# Minibinder mutations against an eL8/eL30/eS12/Gadd45 domain protein

The target is a ribosomal protein eL8/eL30/eS12/Gadd45 domain-containing protein.

Target sequence: MRSGKVALGLKQTVKNLRANKAKMIIIASNTPALTKSEIEYYSMLAKTPVHHFAGSNNDLGTACGKYFRVSVLAVLDAGDSDILRSTAE

Starting binder sequence: SNEEDAGLTPEERRRKILLGIAIIRLIIAVVRILFDPDEYSPEEIREYIRRIDRMVRRIDRAMPNDRQHQLYARFLRKLKRELRAILNN

Predicted starting complex, target first:
Amino acid sequence: MRSGKVALGLKQTVKNLRANKAKMIIIASNTPALTKSEIEYYSMLAKTPVHHFAGSNNDLGTACGKYFRVSVLAVLDAGDSDILRSTAE
Amino acid sequence: SNEEDAGLTPEERRRKILLGIAIIRLIIAVVRILFDPDEYSPEEIREYIRRIDRMVRRIDRAMPNDRQHQLYARFLRKLKRELRAILNN
Repeated sequence: MRSGKVALGLKQTVKNLRANKAKMIIIASNTPALTKSEIEYYSMLAKTPVHHFAGSNNDLGTACGKYFRVSVLAVLDAGDSDILRSTAE
Repeated sequence: SNEEDAGLTPEERRRKILLGIAIIRLIIAVVRILFDPDEYSPEEIREYIRRIDRMVRRIDRAMPNDRQHQLYARFLRKLKRELRAILNN
């Protein structure tokens, strides 16, 4: 999954939080309160930090290099398990 | 909007948003390297380490007392350590 470095949107973010694949969550400032609460709940369970970005979902979409709005995204964790690939012992 | 932004002037808010965009773009670029390290030369990886160092200094200078931006700086330092691990592999 070469394009799975960042998961965009609520559904994908929750999926990756539940799978313990999220290294960090970023939420746009204009995200609805219910959506924020749901993300915070799953982030608490996964022990994943949540960052509240100051900009709107337009600004977050721009930051991701997208032409559409992004309210929530998950930065995915590929790091230590891929680097430690040979430790399957 | 976010409660923590209620006291900001429009200029202060704009500066926070623009800096946040730059930080998020850098995070995404670095995460791409961490997922596919064999696709990048050691010199490319060293350049991103230098970009992280410059961004952390920029955050510390521009937003020394902003909790959300200091979380970015800590996260960027973590990503730098992971990039260094790739170079030492």

All structures and binding effects described here are computed predictions, which only experiments could confirm.

## Lys16Ile and Arg25Asn

Both mutations fall in binder helix 1, where Lys16 rests against target Ala54, and Arg25 contacts target Ala63 and hydrogen-bonds to the backbone of target Thr62. The binder bearing them is predicted to stick less well than the running best, here the starting design. Both new residues only graze their partners. Asparagine is probably too short to supply the hydrogen bond, though either mutation could contribute.

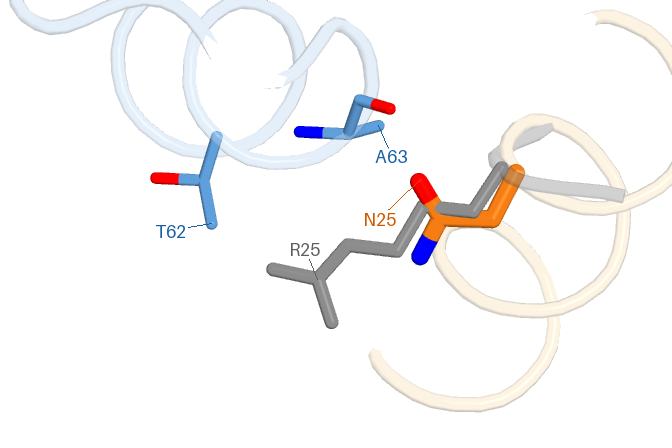
Arg25Asn beside target Thr62 and Ala63, with the old side chain in gray, the new one in orange and target residues in blue. Here and below, any dashes link polar atoms that lie close in one sampled model; the text follows the consensus of the predictions, so the two can differ.

## Gly20Glu, Arg32Gly and Phe75Met

In helix 1, Gly20 skims target Phe53 and Arg32 lies against target Lys5. In helix 3, Phe75 contacts target Lys23 and Met24. The combination is a predicted gain for binding and becomes the running best.

Glu20 now covers target Phe53 and Ala54 and hydrogen-bonds to the latter's backbone. Met75 keeps both partners, while Gly32 nearly lets go of its own. Binder Leu79 joins in at target Lys23, and the like-charged binder Lys78 also comes close. Filling the space beside glycine plausibly helps, but no mutation is tested alone.

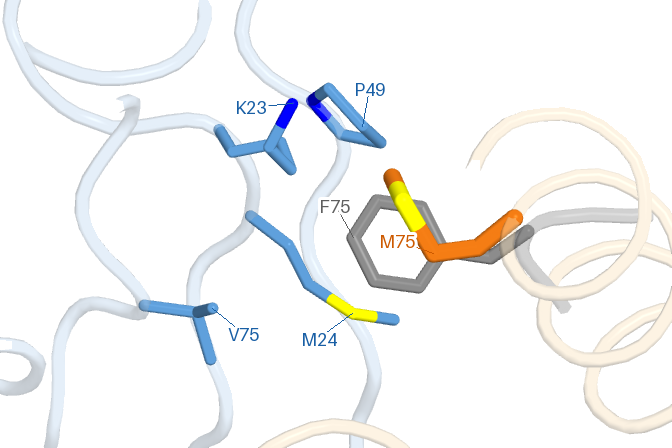
Phe75Met with target Lys23, Met24, Pro49 and Val75.

## Ile27Thr and Phe35Leu

Ile27 in helix 1 touches target Met24 and Val75, while Phe35 spans target Lys5, Leu76, Asp77 and Ala78. With these mutations, computed binding comes out weaker than for the running best. Thr27 retains only target Val75, and Leu35 picks up target Gly4 but leaves Leu76 and Asp77. The salt bridge from binder Asp36 to target Lys5 also goes. The smaller side chains may bury too little nonpolar surface.

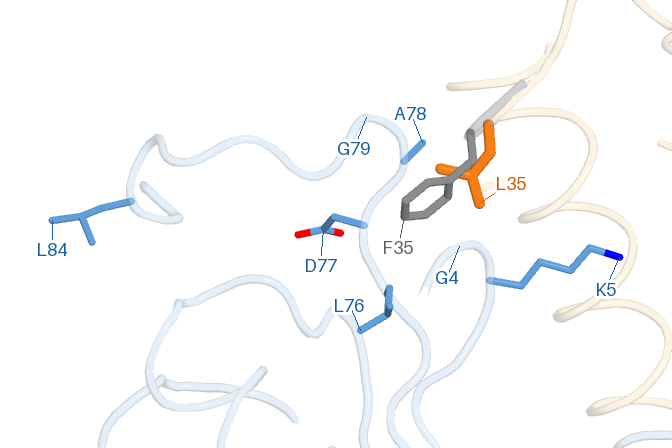
Phe35Leu among target Gly4, Lys5, Leu76, Asp77 and Ala78.

## Arg25Trp and Leu71Tyr

Binder Arg25 hydrogen-bonds to the backbone of target Thr62, and Leu71 in helix 3 brushes target Val50. With both mutations in place, the binder is expected to bind far worse. Trp25 loses the bond and hardly reaches target Ala63. Tyr71 meets target His51, but binder Ile27 and Leu79 part from target Val75 and Lys23, respectively. The bulky rings may disturb how both helices sit.

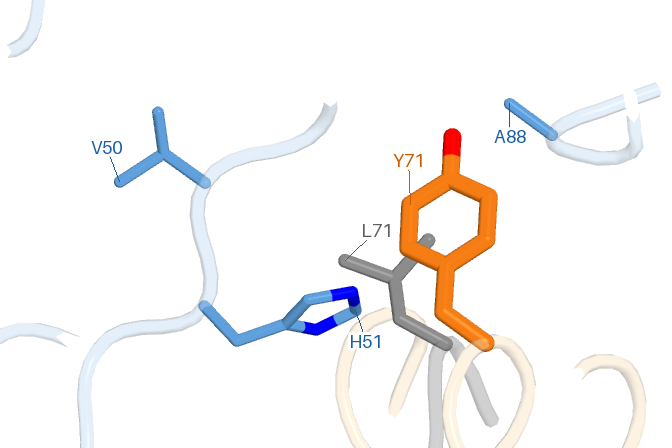
Leu71Tyr near target Val50, His51 and Ala88.

## Glu3Pro and Glu11Ala

Neither Glu3, in the binder's opening loop, nor Glu11, in helix 1, has a lasting target contact. The binder bearing these mutations is predicted to stick about as well as the running best, which is kept. The new residues also stay off the target. Binder Asp36 loses its salt bridge to target Lys5, suggesting that this pairing matters little.

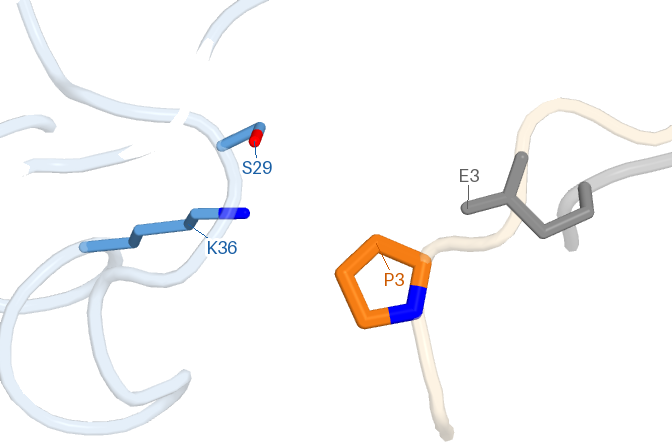
Glu3Pro with target Ser29 and Lys36, the old binder overlaid on the new pose.

## Phe35Met and Tyr72Leu

Binder Phe35 lies across target Lys5 and Leu76 through Ala78. Tyr72 in helix 3 contacts target Met24 and His51, hydrogen-bonding to the histidine. The pair of mutations is a computed gain for binding and is carried forward.

Met35 trades target Asp77 for Gly4 and, unlike leucine earlier, holds on to target Leu76. Leu72 keeps both partners without the hydrogen bond. Binder Leu71 settles against target Met24 and Pro49, and binder Ile28 reaches target Lys5, which loses its salt bridge. Shedding the rings may let neighboring side chains fit more closely.

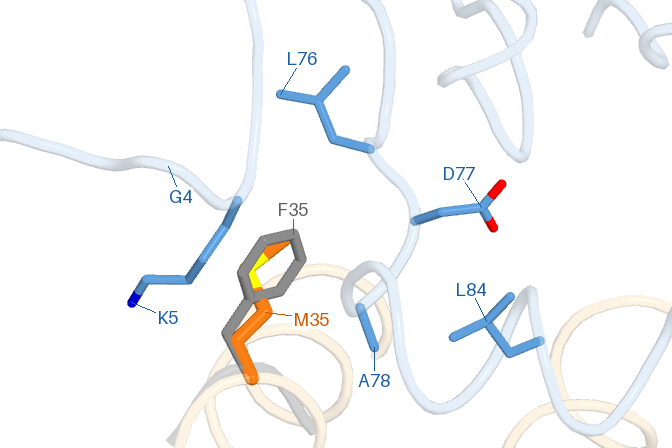
Phe35Met among target Gly4, Lys5, Leu76, Asp77 and Ala78.

## Leu18Arg and Ile33Val

Leu18 and Ile33 belong to helix 1 but do not consistently touch the target. With these mutations, modelled binding comes out about equal to the running best, which stays. Arg18 and Val33 find no partners either, which probably explains why even an added charge is tolerated.

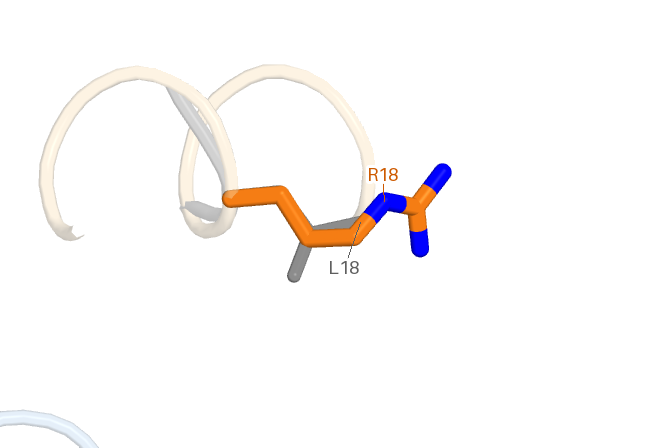
Leu18Arg, with no target residue near enough to draw.

## Leu72Glu and Asn89Asp

Binder Leu72 sits against target Met24 and His51, whereas the terminal Asn89 has no stable partner. With both mutations in place, the binder is predicted to bind much worse. Glu72 hydrogen-bonds to target His51, but both it and binder Leu71 leave target Met24, and binder Glu20 loses a hydrogen bond to that histidine. Since Asp89 remains off the interface, the likelier cause is a charge placed against a nonpolar patch.

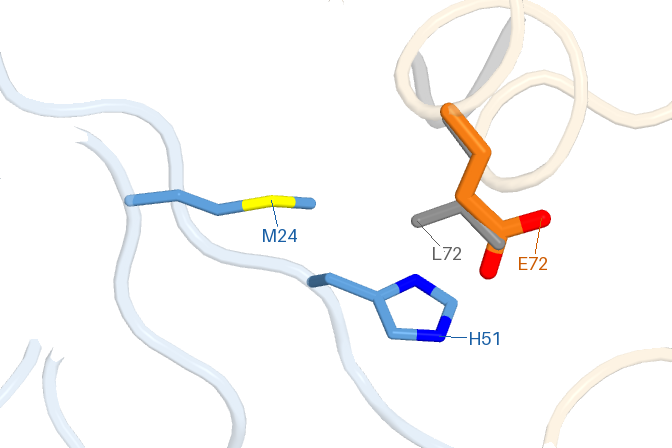
Leu72Glu beside target Met24 and His51.

## Leu72Tyr and Met75Phe

This design restores two starting residues in helix 3, where Leu72 touches target Met24 and His51, and Met75 touches target Lys23 and Met24. The reversal is a large predicted loss for binding. Phe75 adds target Val75, but Tyr72 holds only target His51. Binder Leu71 comes away from target Met24 and Pro49, and binder Leu79 from target Lys23. Together, the rings may prop the helix away from the surface.

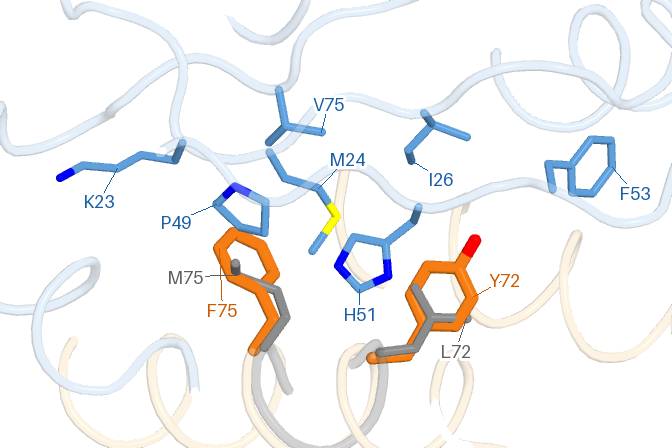
Met75Phe and Leu72Tyr with target Lys23, Met24, Pro49, His51 and Val75.

## Ile28Trp and Leu34Met

In helix 1, Ile28 nestles among target Lys5, Val6 and Cys64, and Leu34 grazes target Ala78. With these mutations, predicted binding comes out far weaker than for the running best. Trp28 extends to target Leu8 and Lys66, and Met34 to target Lys5. However, binder Ile27, Met35 and Leu79 lose target Val75, Leu76 and Lys23, respectively. Tryptophan may be too large to fit without dislodging other contacts.

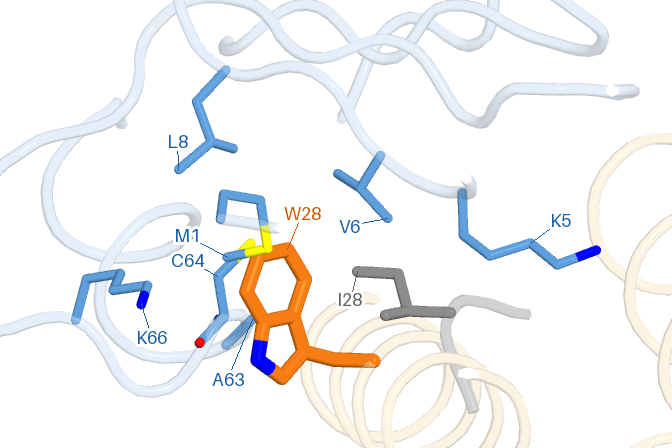
Ile28Trp among target Lys5, Val6, Leu8, Cys64 and Lys66.

## Ile24Arg, Arg25Tyr and Leu34Arg

Ile24 in helix 1 contacts target Ile26, Phe53 and Ala63. Binder Arg25 bonds to the backbone of target Thr62, and binder Leu34 skims target Ala78. With all three mutations in place, the binder is expected to bind far worse. No reliable pose emerges, so the new contacts are unknown. Putting Arg24 into a hydrophobic patch is one plausible cause.

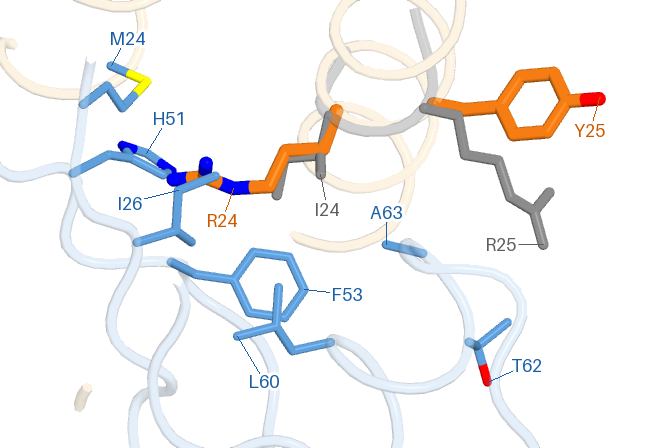
Ile24Arg and Arg25Tyr overlaid on the earlier design's pose, near target Ile26, Phe53, Thr62 and Ala63.

## Ile17Val and Asn89His

Ile17 in helix 1 rests on target Ala54, Gly55 and Asp59, while binder Asn89 has no regular contact. The binder bearing these mutations is modelled to stick about as well as the running best and does not replace it. Val17 keeps all three partners and His89 gains none, so isoleucine's extra carbon seems dispensable.

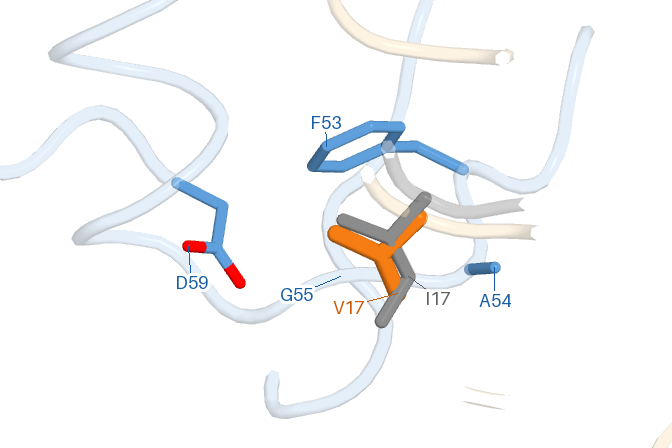
Ile17Val beside target Phe53, Ala54, Gly55 and Asp59.

## Asp38Glu and Arg84Glu

Asp38, in a binder loop, and Arg84, in helix 3, lack persistent target contacts. The mutations are predicted to be binding-neutral and are not kept. Neither glutamate engages the target, which is presumably why the charge reversal makes little difference.

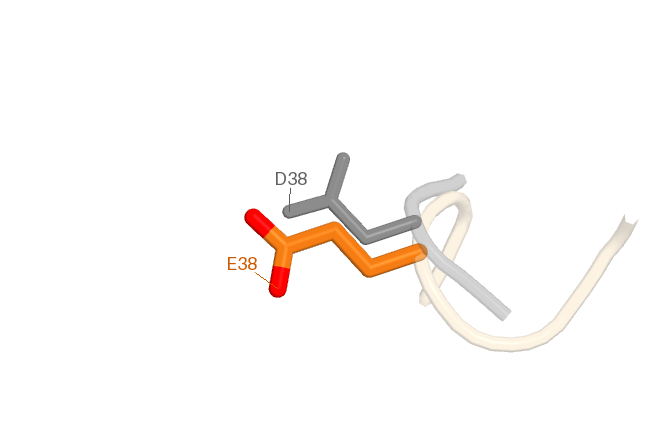
Asp38Glu, with no target residue within drawing range.

## Ile17Leu, Ile24Arg and Glu82Asp

Binder Ile17 touches target Ala54, Gly55 and Asp59, and binder Ile24 touches target Ile26, Phe53 and Ala63. Glu82 in helix 3 forms a salt bridge with target Lys23. With these mutations, computed binding comes out much weaker than for the running best. The binder cannot be placed with confidence. This recurrence casts suspicion on Arg24, although the accompanying mutations could also matter.

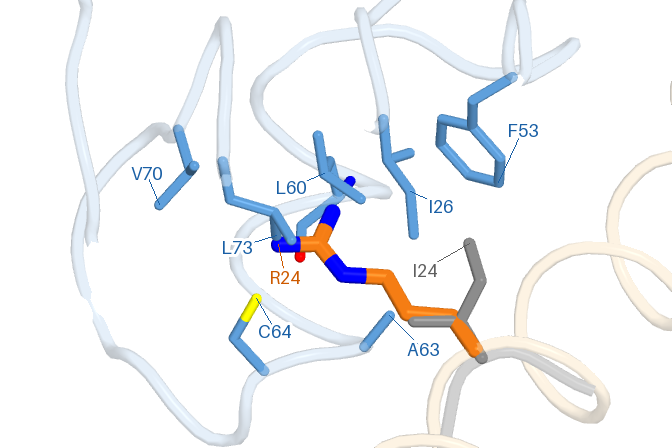
Ile24Arg overlaid on the earlier design's pose, among target Ile26, Phe53, Leu60 and Ala63.

## Glu20Gln and Leu72Met

Binder Glu20 hydrogen-bonds to target His51 and the backbone of target Ala54, and binder Leu72 contacts target Met24 and His51. With both mutations in place, the binder is expected to bind about the same, so the running best stands. Gln20 drops the histidine bond but keeps its packing and the backbone bond, and Met72 keeps both partners. A negative charge at position 20 thus appears unnecessary.

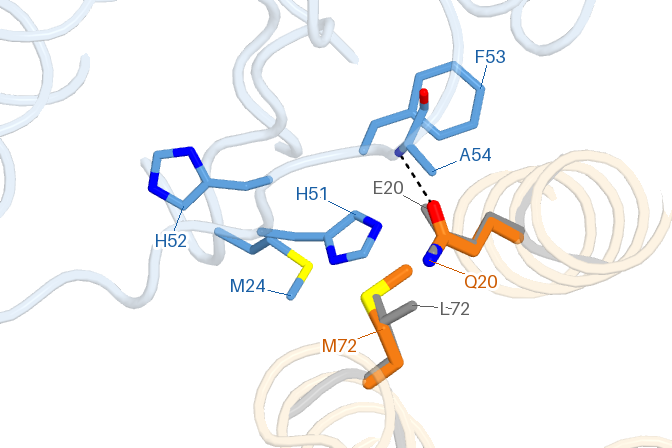
Glu20Gln and Leu72Met with target Met24, His51, Phe53 and Ala54.

## Ile28Asn and Glu82Tyr

Binder Ile28 contacts target Lys5, Val6 and Cys64, and binder Glu82 pairs with target Lys23. The mutations are a large computed loss for binding. Asn28 retains target Cys64 and hydrogen-bonds to the backbone of target Ala63, while Tyr82 merely brushes target Asp77 and Asp80. The binder shifts, shedding contacts to target Ala54, Asp59 and Leu76. One hydrogen bond probably cannot repay the lost packing and salt bridge.

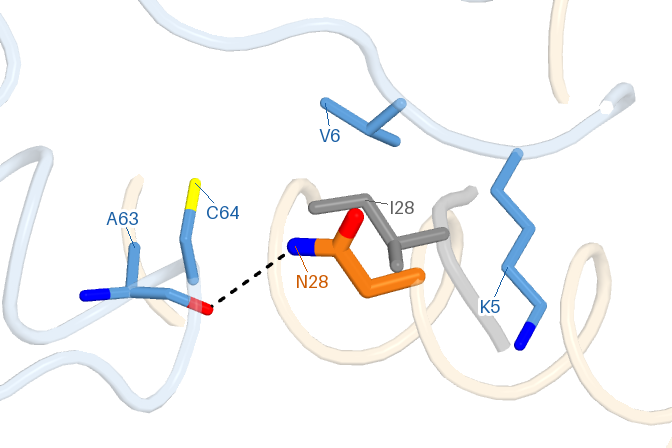
Ile28Asn among target Lys5, Val6, Ala63 and Cys64.

## Ile24Met, Leu72Tyr and Met75Phe

Binder Ile24 sits on target Ile26, Phe53 and Ala63, while binder Leu72 and Met75 share target Met24. The binder bearing these mutations is predicted to stick far worse than the running best. Its pose is too uncertain to read contacts from. The two aromatic mutations already give a large predicted loss without Met24 in the binder, so little can be inferred about that substitution.

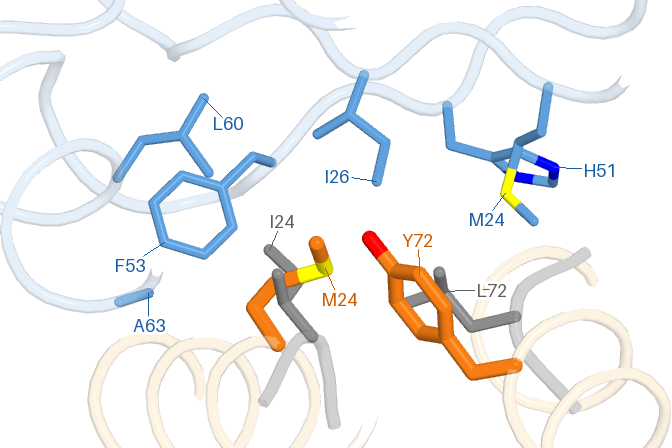
Ile24Met and Leu72Tyr with target Met24, Ile26, His51 and Phe53.

## Ile17Gln, Val31Tyr and Met35Val

Along helix 1, Ile17 meets target Ala54, Gly55 and Asp59; Val31 meets target Lys5 and Lys23; and Met35 meets target Gly4, Lys5, Leu76 and Ala78. The trio of mutations is a large predicted loss for binding. There is no dependable pose to explain it. Added polarity at 17, bulk at 31 and shorter reach at 35 are all candidates.

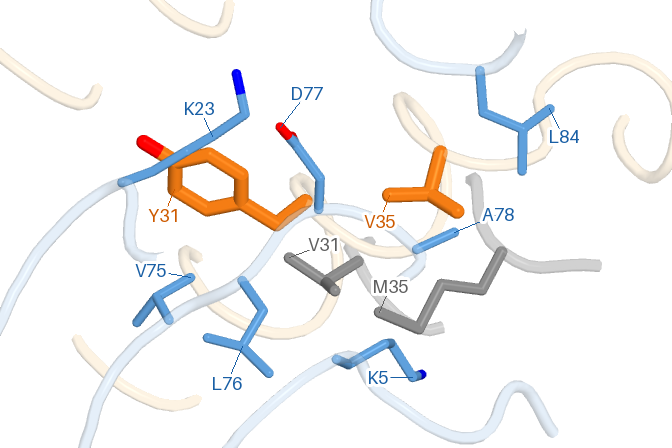
Val31Tyr and Met35Val near target Lys5, Lys23, Val75, Leu76 and Ala78.

## Val56Ile, Gln68Met and Met75Phe

Val56 in helix 2 has no lasting target contact. In helix 3, Gln68 hydrogen-bonds to target His51 and the backbone of target His52, and Met75 touches target Lys23 and Met24. With these mutations, modelled binding comes out weaker than for the running best. Met68 lies against both histidines without either bond. Phe75 keeps its partners, but binder Leu79 again loses target Lys23. Either change could be responsible, as Ile56 stays clear of the target.

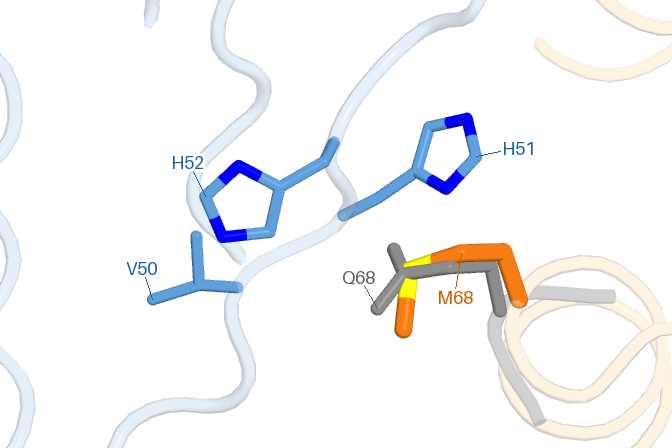
Gln68Met beside target Val50, His51 and His52.

## Gly20Glu, Arg32Gly, Phe35Met, Tyr72Leu and Phe75Met together

The best design overall carries these five mutations. It is predicted to bind far better than the starting design, with a confidently modelled interface.

Final binder sequence: SNEEDAGLTPEERRRKILLEIAIIRLIIAVVGILMDPDEYSPEEIREYIRRIDRMVRRIDRAMPNDRQHQLLARMLRKLKRELRAILNN

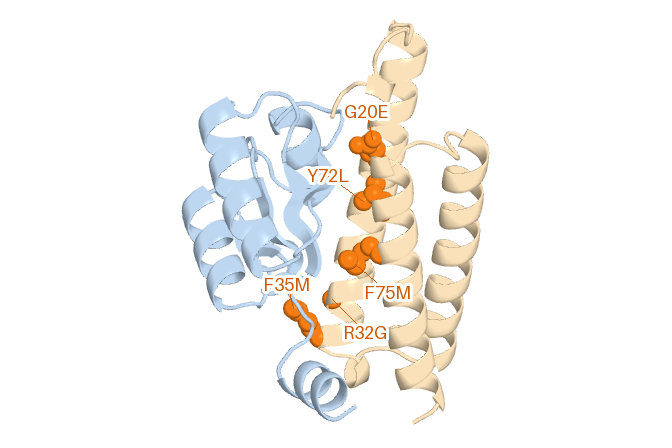
The whole final complex, with the target in pale blue, the binder in pale orange and side chains that differ from the start as orange spheres.

## What the predictions favor

On binder helix 1, the predictions favor an aliphatic stripe. Isoleucine or valine suits position 17. Ile21 and Ile24 cover target Phe53 and Ala63, Ile27 meets target Val75, Ile28 meets target Val6 and Cys64, and Val31 and Met35 lie against target Lys5, with the methionine also reaching target Leu76. Alongside, glutamate or glutamine at 20 and arginine at 25 hydrogen-bond to the target backbone.

On binder helix 3, they favor nonaromatic, hydrophobic side chains around target Met24: leucine at 71, leucine or methionine at 72, and methionine at 75. Polar contacts flank this patch, from binder Gln68 to target His51 and His52 and from binder Glu82 to target Lys23.

The predictions argue against arginine at binder position 24, glutamate at 72, tryptophan or asparagine at 28, paired aromatic rings at 72 and 75, and giving up the polar contacts at 25, 68 or 82. Mutations away from the interface change little. Because every design combines mutations, each single-position preference remains an inference.